# Reading a nanobody interface on a HicB antitoxin

A methionine sits on one of this target's helices, with a short strand alongside and two aspartates farther along the helix. The target is a HicB family antitoxin from a type II toxin-antitoxin system of Erythrobacteraceae, and the binder is a nanobody. All structures and binding outcomes here are computed predictions, not assay results.

Target: MPQQFYPAILYPSDQDGLFGVVVPGINVNVSASSEEAALQMAAAVLQDVIDDLASDDAGIPQPLKRADIEPNGGTIVLLPATMPGQSKRINITMDEDLIRRIDTVASNRSAFLASAARAQLAARG

Starting nanobody: QVQLQESGGGLVQPGGSLRLSCAASGTNIGLVQMGWYRQAPGKERELVASIVRSSPIQYAESVEGRFTISRDNVKNTLYLQMNSLKPEDTAMYYCRDFFHKSWGQGTQVTVSS

The predicted pose of the binder on its target:
């Protein structure tokens, strides 16, 4: 699966001590108590958003060019994202209690499962 | 418009537990970063916990291991389970939608013997 890099804007800490990260062009806007945590959160959310768009068969916005970005006091950084392949509907059997737990925390069951599978594959190298 | 309504605060003895709720409308709490802040008298408002999609949950160091943030996407409700409460947890607790920059009205938690 191809990897693309999305420019993001990392802002200095606000009055609450939180660092914000925004990925222009693709509704990612998160805050965390450190720059590292904010960037890690933004990368995870960016991947979840891309996976949601793919599972809904929606168009995935391309990364903006740097010339088109207004940093507004922030620093432009690049976040990696794995572009999904063509989606296929599959049928699986899973314990009902596990399904319920997933549905409690996830907005999209298919996206949650795809993200979990990618994480497991990455761990195995 | 986003509306956030906190509830579940009250007076509790040290070591006790409370569960705060934040009923949300005008936003999908499963898709945006949500969190709990608190403000003690004379202090700055501080982040207690936040949750967004599948990313790791954030907790303030002072509450880690004692507080648990969660949400129910069907009820569109955010929760904060507070265990092993200490007097220093006394504060007004606020629910926040980070994406819409919206705040609830707050619910008072008082931990006193």
């Amino acid at each position: 699966m191809p990897q693309q890099f999305y420019p993001a804007i990392l802002y200095p800490s606000d009055q609450d001590g939180l660092f914000g990260v925004v990925v222009p062009g693709i509704n990612v806007n998160v805050s965390a108590s450190s720059e590292e945590a904010a960037l890690q959160m933004a990368a995870a959310v960016l991947q979840d958003v891309i996976d949601d768009l793919a599972s809904d068969d929606a168009g995935i916005p391309q990364p903006l060019k740097r010339a088109d970005i207004e940093p507004n006091g922030g620093t432009i950084v690049l976040l990696p994202a794995t572009m999904p392949g063509q989606s296929k509907r599959i049928n699986i059997t899973m314990d009902e209690d596990l399904i319920r737990r997933i549905d409690t925390v996830a907005s999209n069951r298919s996206a949650f499962l795809a993200s979990a599978a990618r994480a497991q594959l990455a761990a195995r190298g | 418009q986003v509306q956030l309504q906190e509830s579940g605060g009250g007076l509790v003895q040290p070591g006790g537990s409370l569960r705060l709720s934040c009923a949300a409308s005008g936003t999908n709490i499963g898709l945006v970063q949500m969190g709990w802040y608190r403000q003690a008298p004379g202090k700055e408002r501080e982040l207690v916990a936040s949750i967004v999609r599948s990313s790791p949950i954030q907790y303030a160091e002072s509450v880690e291991g004692r507080f648990t943030i969660s949400r129910d996407n069907v009820k569109n409700t955010l929760y904060l389970q507070m265990n092993s409460l200490k007097p220093e947890d006394t504060a007004m607790y606020y629910c926040r939608d980070f994406f819409h920059k919206s705040w609830g009205q707050g619910t008072q938690v008082t931990v006193s013997s």

Numbering is sequential along each chain, with no antibody scheme applied. At the start, the binder's CDR2 lay along the target helix from M41 to D52. CDR1 reached the target strand at S31, and CDR3 touched target L18, N29 and S31. Each variant was made from the running best and compared with it.

## P56G

Binder P56, in CDR2, only grazed target M41. The P56G variant looked like a far better binder than the running best in the prediction, and was carried forward.

G56 made just light contact with target M41, V45 and D48. However, binder S55 now packed against target A44 and hydrogen-bonded to D48 through both backbone and side chain, while binder S54 lost a hydrogen bond to D48. Removing the rigid proline ring probably let the loop settle against the helix.

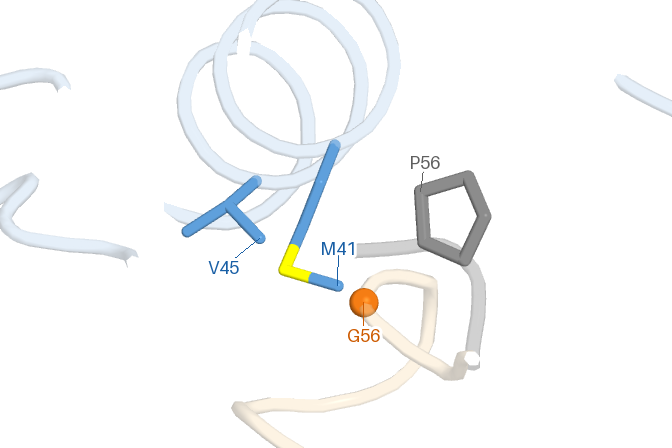
P56G near target M41 and V45, with the old binder laid onto the new pose, the old side chain gray, the new one orange and target residues blue. Throughout, dashed lines are the polar contacts of just the one model drawn; the text counts only contacts that most of the models share.

## Q33H

Binder Q33, in CDR1, rested against target S31 and hydrogen-bonded to its backbone. With Q33H, predicted binding was far looser, and glutamine stayed.

No reliable pose emerged. Histidine can form hydrogen bonds, but its ring may be unable to place them where a flexible glutamine does.

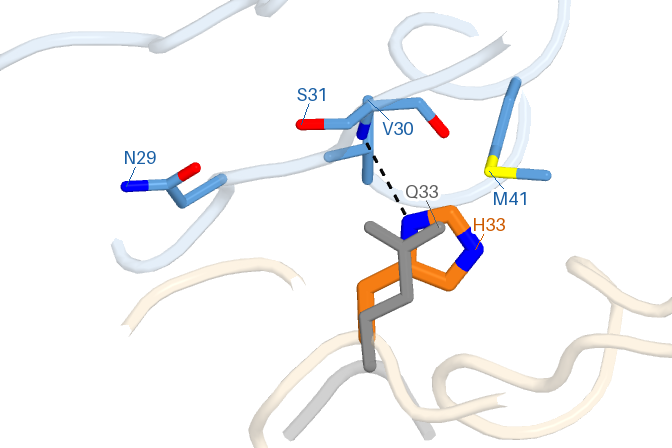
Q33H with target N29, V30, S31 and M41.

## G56S

Binder G56 skimmed target M41, V45 and D48. With serine there, the running best was expected to remain much the better binder.

S56 brushed target M41, A44 and V45, but the backbone hydrogen bonds from binder S54 and S55 to target D48 disappeared, as did S55's packing on A44. Even a small side chain seemed to disturb the loop.

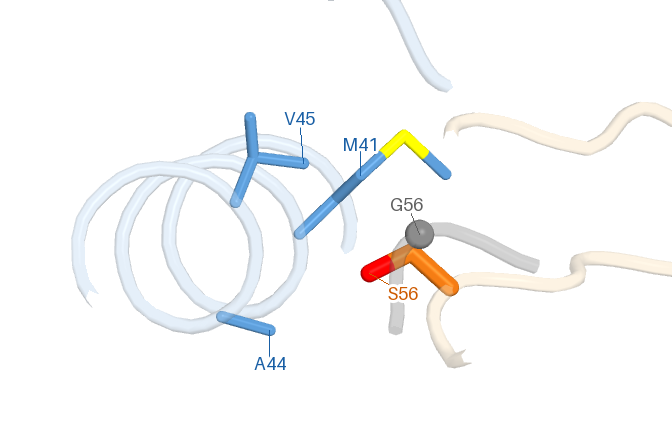
G56S with target M41, A44 and V45.

## Q58Y

Binder Q58, in CDR2, hydrogen-bonded to the target S31 backbone and leaned on A32 and M41. Carrying Q58Y, the binder formed a weaker modelled interaction, so the change was dropped.

Tyrosine made only glancing contact with target S33 and M41. The ring apparently found no packing to repay the lost hydrogen bond.

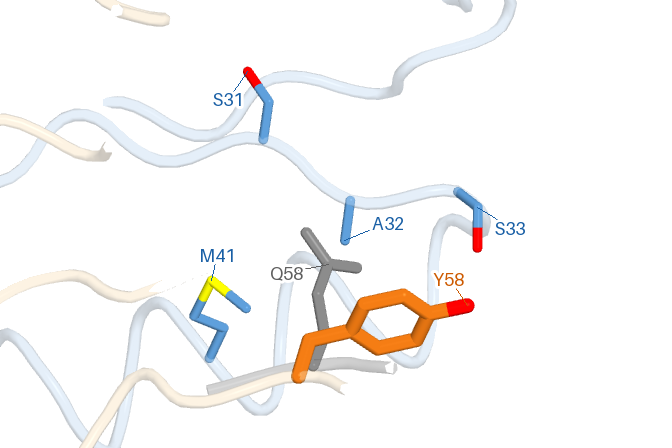
Q58Y with target S31, A32, S33 and M41.

## I57P

Binder I57, in CDR2, lightly touched target M41. The predicted result of I57P was a loss of affinity, and isoleucine stayed.

P57 had no lasting target contact. Binder R45 and R53 gained salt bridges to target D16 and D48 respectively, and binder L47 met target L18. But binder S54 and S55 lost their backbone bonds to D48, and S55 left target A44, suggesting that proline bent the loop unfavorably.

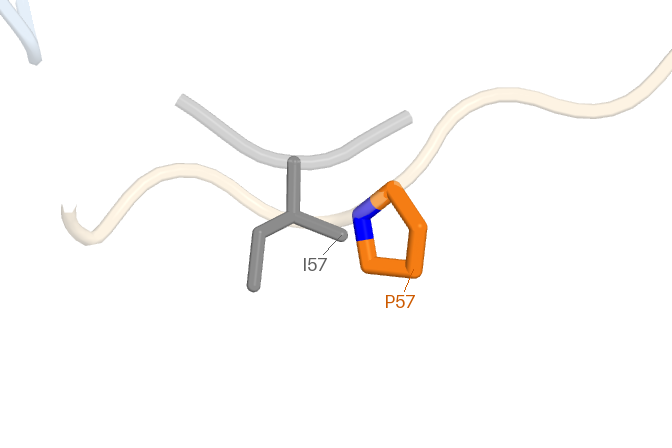
I57P, with no target residue close enough to draw.

## Q33S

This change shortened binder Q33, the partner of the target S31 backbone. Q33S looked like a much worse binder in the model and was discarded.

The complex could not be placed with confidence. Serine is polar, but probably too short to reach the strand.

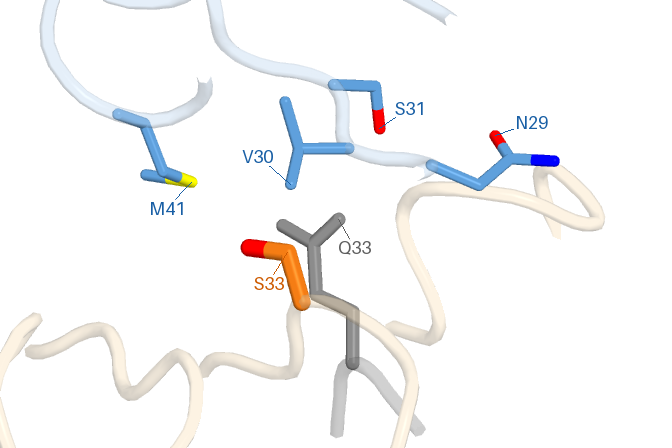
Q33S with target N29, V30, S31 and M41.

## S55I

Binder S55, in CDR2, sat against target A44 and hydrogen-bonded to D48. S55I was predicted to bind more loosely than the running best and was not kept.

Isoleucine packed against target A44, V45 and D48, and binder R53 gained a salt bridge to D48. The hydrogen bonds from binder positions 54 and 55 were gone, though, and those likely mattered more than added hydrophobic contact.

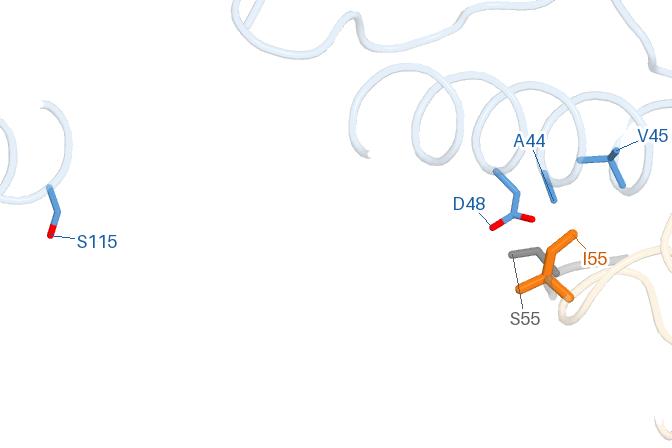
S55I with target A44, V45, D48 and S115.

## Q58L

Binder Q58 linked the target S31 backbone with A32 and M41. Against Q58L, the running best was expected to remain the better binder.

Leucine kept only the packing on target M41. Like tyrosine, it gave up the hydrogen bond to the strand, which may explain both results.

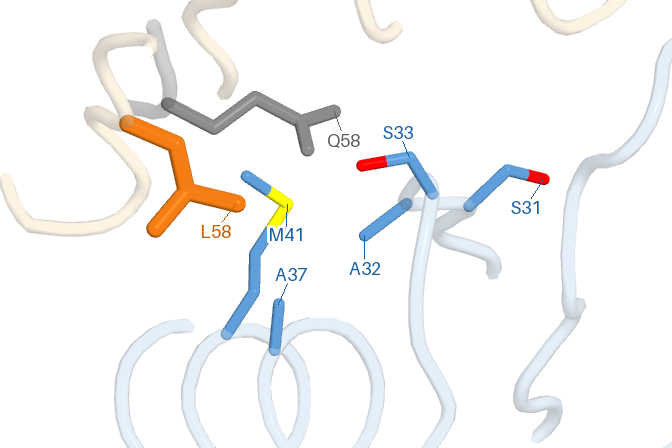
Q58L with target S31, A32, S33, A37 and M41.

## Q33V

Valine replaced binder Q33, which contacted target S31. The modelled interaction was far weaker, and the change was dropped.

No dependable pose was found. Valine's side chain cannot hydrogen-bond, though the polar replacements had also fared badly.

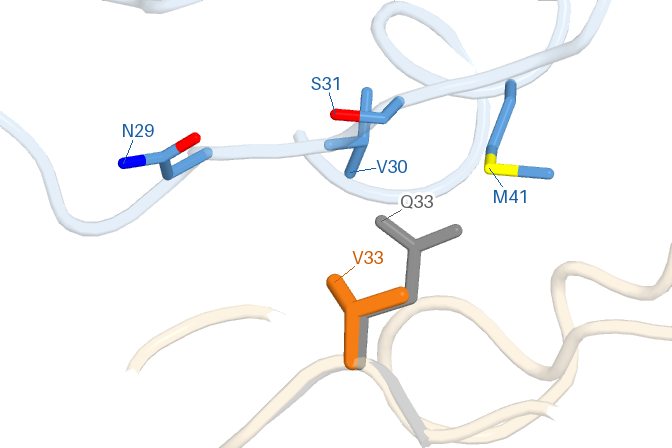
Q33V laid onto the earlier design's pose, with target N29, V30, S31 and M41.

## V52R

Binder V52, in CDR2, nestled against target V30, M41 and V45. The prediction for V52R was a large loss of affinity, so valine stayed.

The variant had no convincing pose. A long, charged side chain is presumably hard to accommodate in this hydrophobic patch.

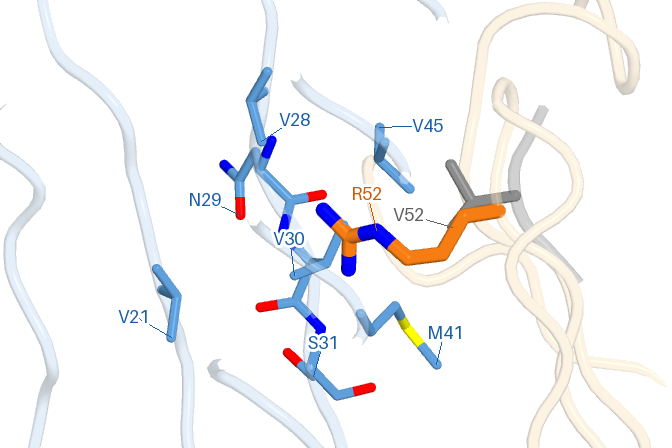
V52R laid onto the earlier design's pose, with target residues including V30, M41 and V45.

## Q58E

Binder Q58 still bonded to the target S31 backbone and touched A32 and M41. Q58E looked like a better binder in the prediction and became the running best.

Glutamate kept target A32 and hydrogen-bonded to both the backbone and side chain of target S33, while binder F98 lost contact with target S31. A carboxylate can accept bonds from a backbone NH and a hydroxyl together, which plausibly explains the gain.

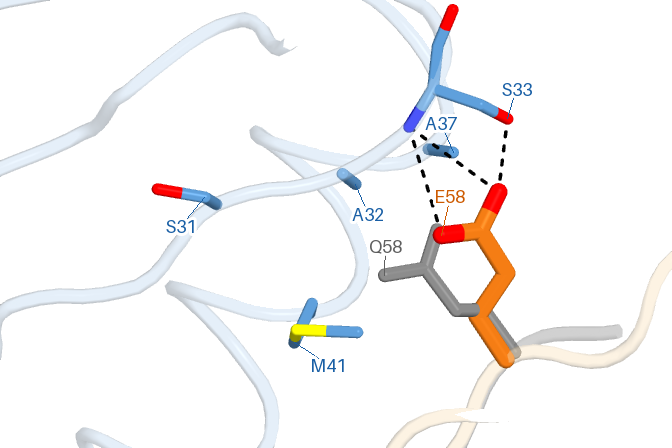
Q58E with target S31, A32, S33, A37 and M41.

## R53I

Binder R53, in CDR2, lay across target V45, D48 and V49 and formed a salt bridge with D52. Predicted binding was far looser with R53I, which was not kept.

Isoleucine touched only target D48, and binder S54 lost its backbone bond to that residue. Arginine probably suits this spot because its long stem covers the valines while its charged tip reaches the aspartate.

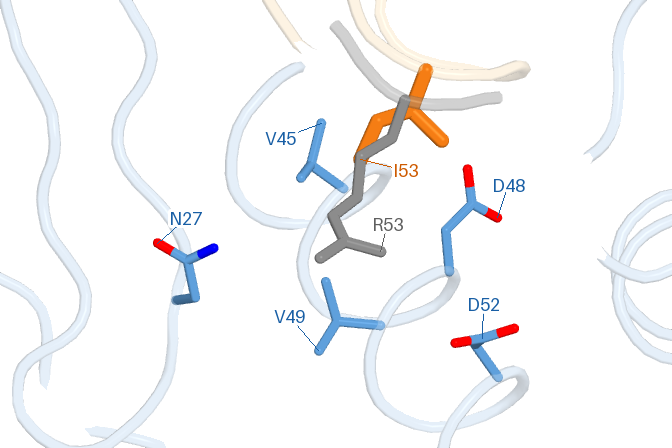
R53I with target N27, V45, D48, V49 and D52.

## S54G/S55T

Binder S54 and S55 both hydrogen-bonded to target D48, with S54 also touching target F112 and S55 touching A44. The running best was expected to outperform S54G/S55T and stayed in place.

G54 made no persistent contact, and T55 merely packed against target D48. Binder R53 traded packing on D48 for a salt bridge. The lost hydrogen bonds are a likely cause, but neither change can be blamed alone.

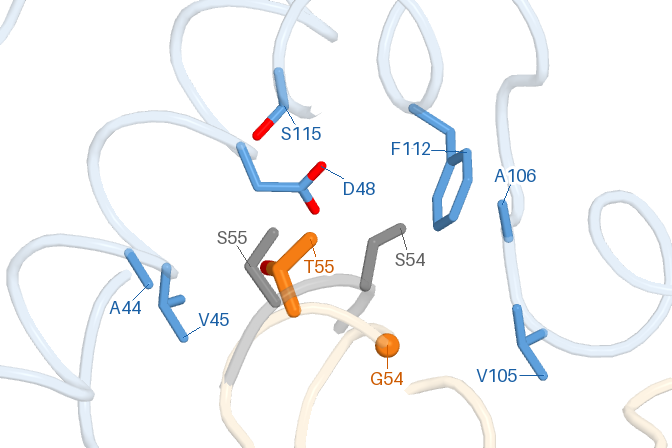
S54G/S55T with target residues including A44, V45, D48 and F112.

## V52L/S54K

Binder V52 packed against target M41 and V45, while binder S54 touched target F112 and bonded to D48 through its backbone. Carrying V52L/S54K, the binder formed a stronger modelled interaction, and both changes went forward.

L52 packed against target V45. K54 kept the backbone bond and added packing on target D48, and binder E58 gained contact with target A37. Lysine may suit the acidic surroundings, although no salt bridge from it appeared. The credit cannot be divided between the changes.

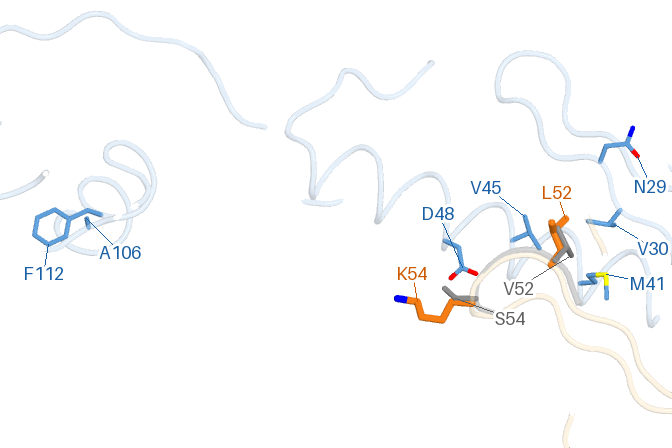
V52L/S54K with target residues including M41, V45, D48 and F112.

## Q33N/I57F

Binder Q33 bonded to the target S31 backbone, and binder I57 grazed target M41. The predicted result of Q33N/I57F was a large loss of affinity, and neither change was kept.

No trustworthy pose emerged. Asparagine keeps the amide but is one carbon shorter, so reach may have been the problem. The bulkier F57 could also have contributed.

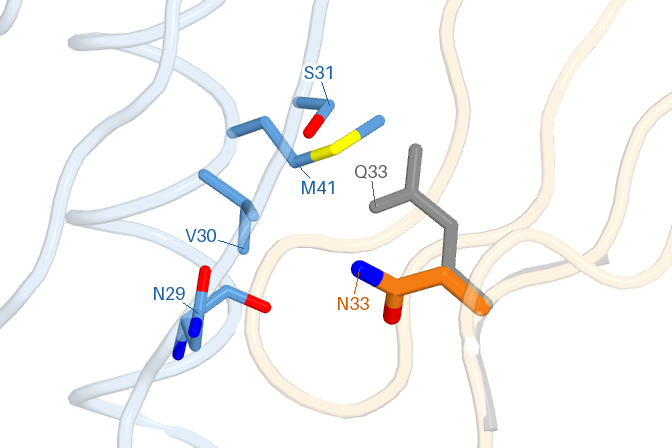
Q33N laid onto the earlier design's pose, with target N29, V30, S31 and M41.

## Q33T

Here the change at binder Q33, still bonded to target S31, was to threonine. Q33T looked like a far worse binder in the model, so glutamine stayed.

Again the pose was uncertain. Together, the replacements suggest that this position needs both glutamine's length and its amide.

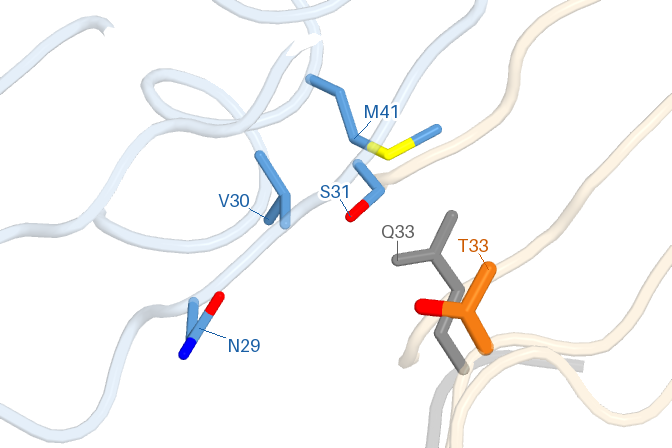
Q33T with target N29, V30, S31 and M41.

## G56V

Binder G56 lay lightly against target M41, A44, V45 and D48. G56V was predicted to bind far more loosely and was dropped.

Valine packed against target M41, A44 and V45. Binder Q33 and L52 gained packing on target S31 and V30 respectively, and binder R53 a salt bridge to target D48. Yet binder K54 and S55 lost their backbone bonds to D48, and S55 left target A44. As with proline and serine, a side chain here seemed to prevent the loop's preferred fit.

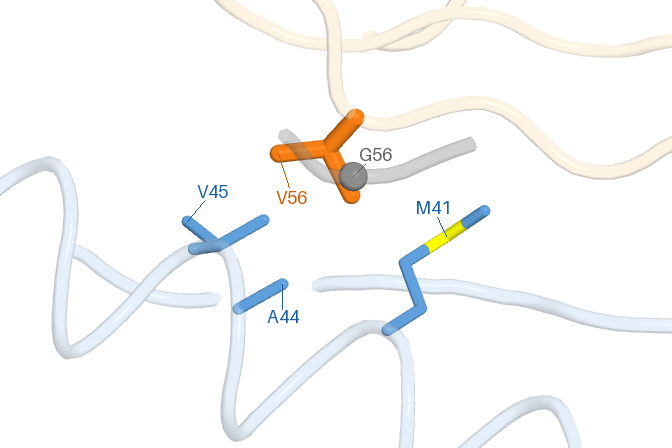
G56V with target M41, A44 and V45.

## What the target wants from a binder

The best design carried V52L/S54K/P56G/Q58E and was predicted to bind far better than the start, with a confidently modelled interface.

Final nanobody: QVQLQESGGGLVQPGGSLRLSCAASGTNIGLVQMGWYRQAPGKERELVASILRKSGIEYAESVEGRFTISRDNVKNTLYLQMNSLKPEDTAMYYCRDFFHKSWGQGTQVTVSS

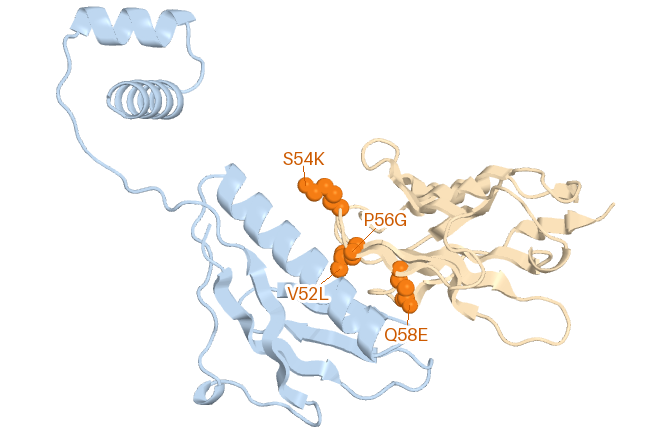
The whole final complex, with the target pale blue, the binder pale orange and the side chains that differ from the start as orange spheres.

Along the target strand and the adjoining loop, the predictions favor well-placed polar groups: binder Q33 for the S31 backbone and binder E58 for target S33. Along the helix, they favor a hydrophobic residue at binder 52 against target V45, and binder R53 reaching over the valines to target D52. They also favor a loop that presents the backbone of binder 54 and 55 to target D48, with serine at 55 and glycine at 56. In the final model, CDR3 added a salt bridge from binder R96 to target D16 and packing of binder F98 on target L18, though neither position was varied.

The predictions argue against replacing binder Q33, R53 or G56, and against arginine at 52, proline at 57, or leucine or tyrosine at 58. Extra packing or a new salt bridge did not make up for losing the backbone hydrogen bonds to target D48.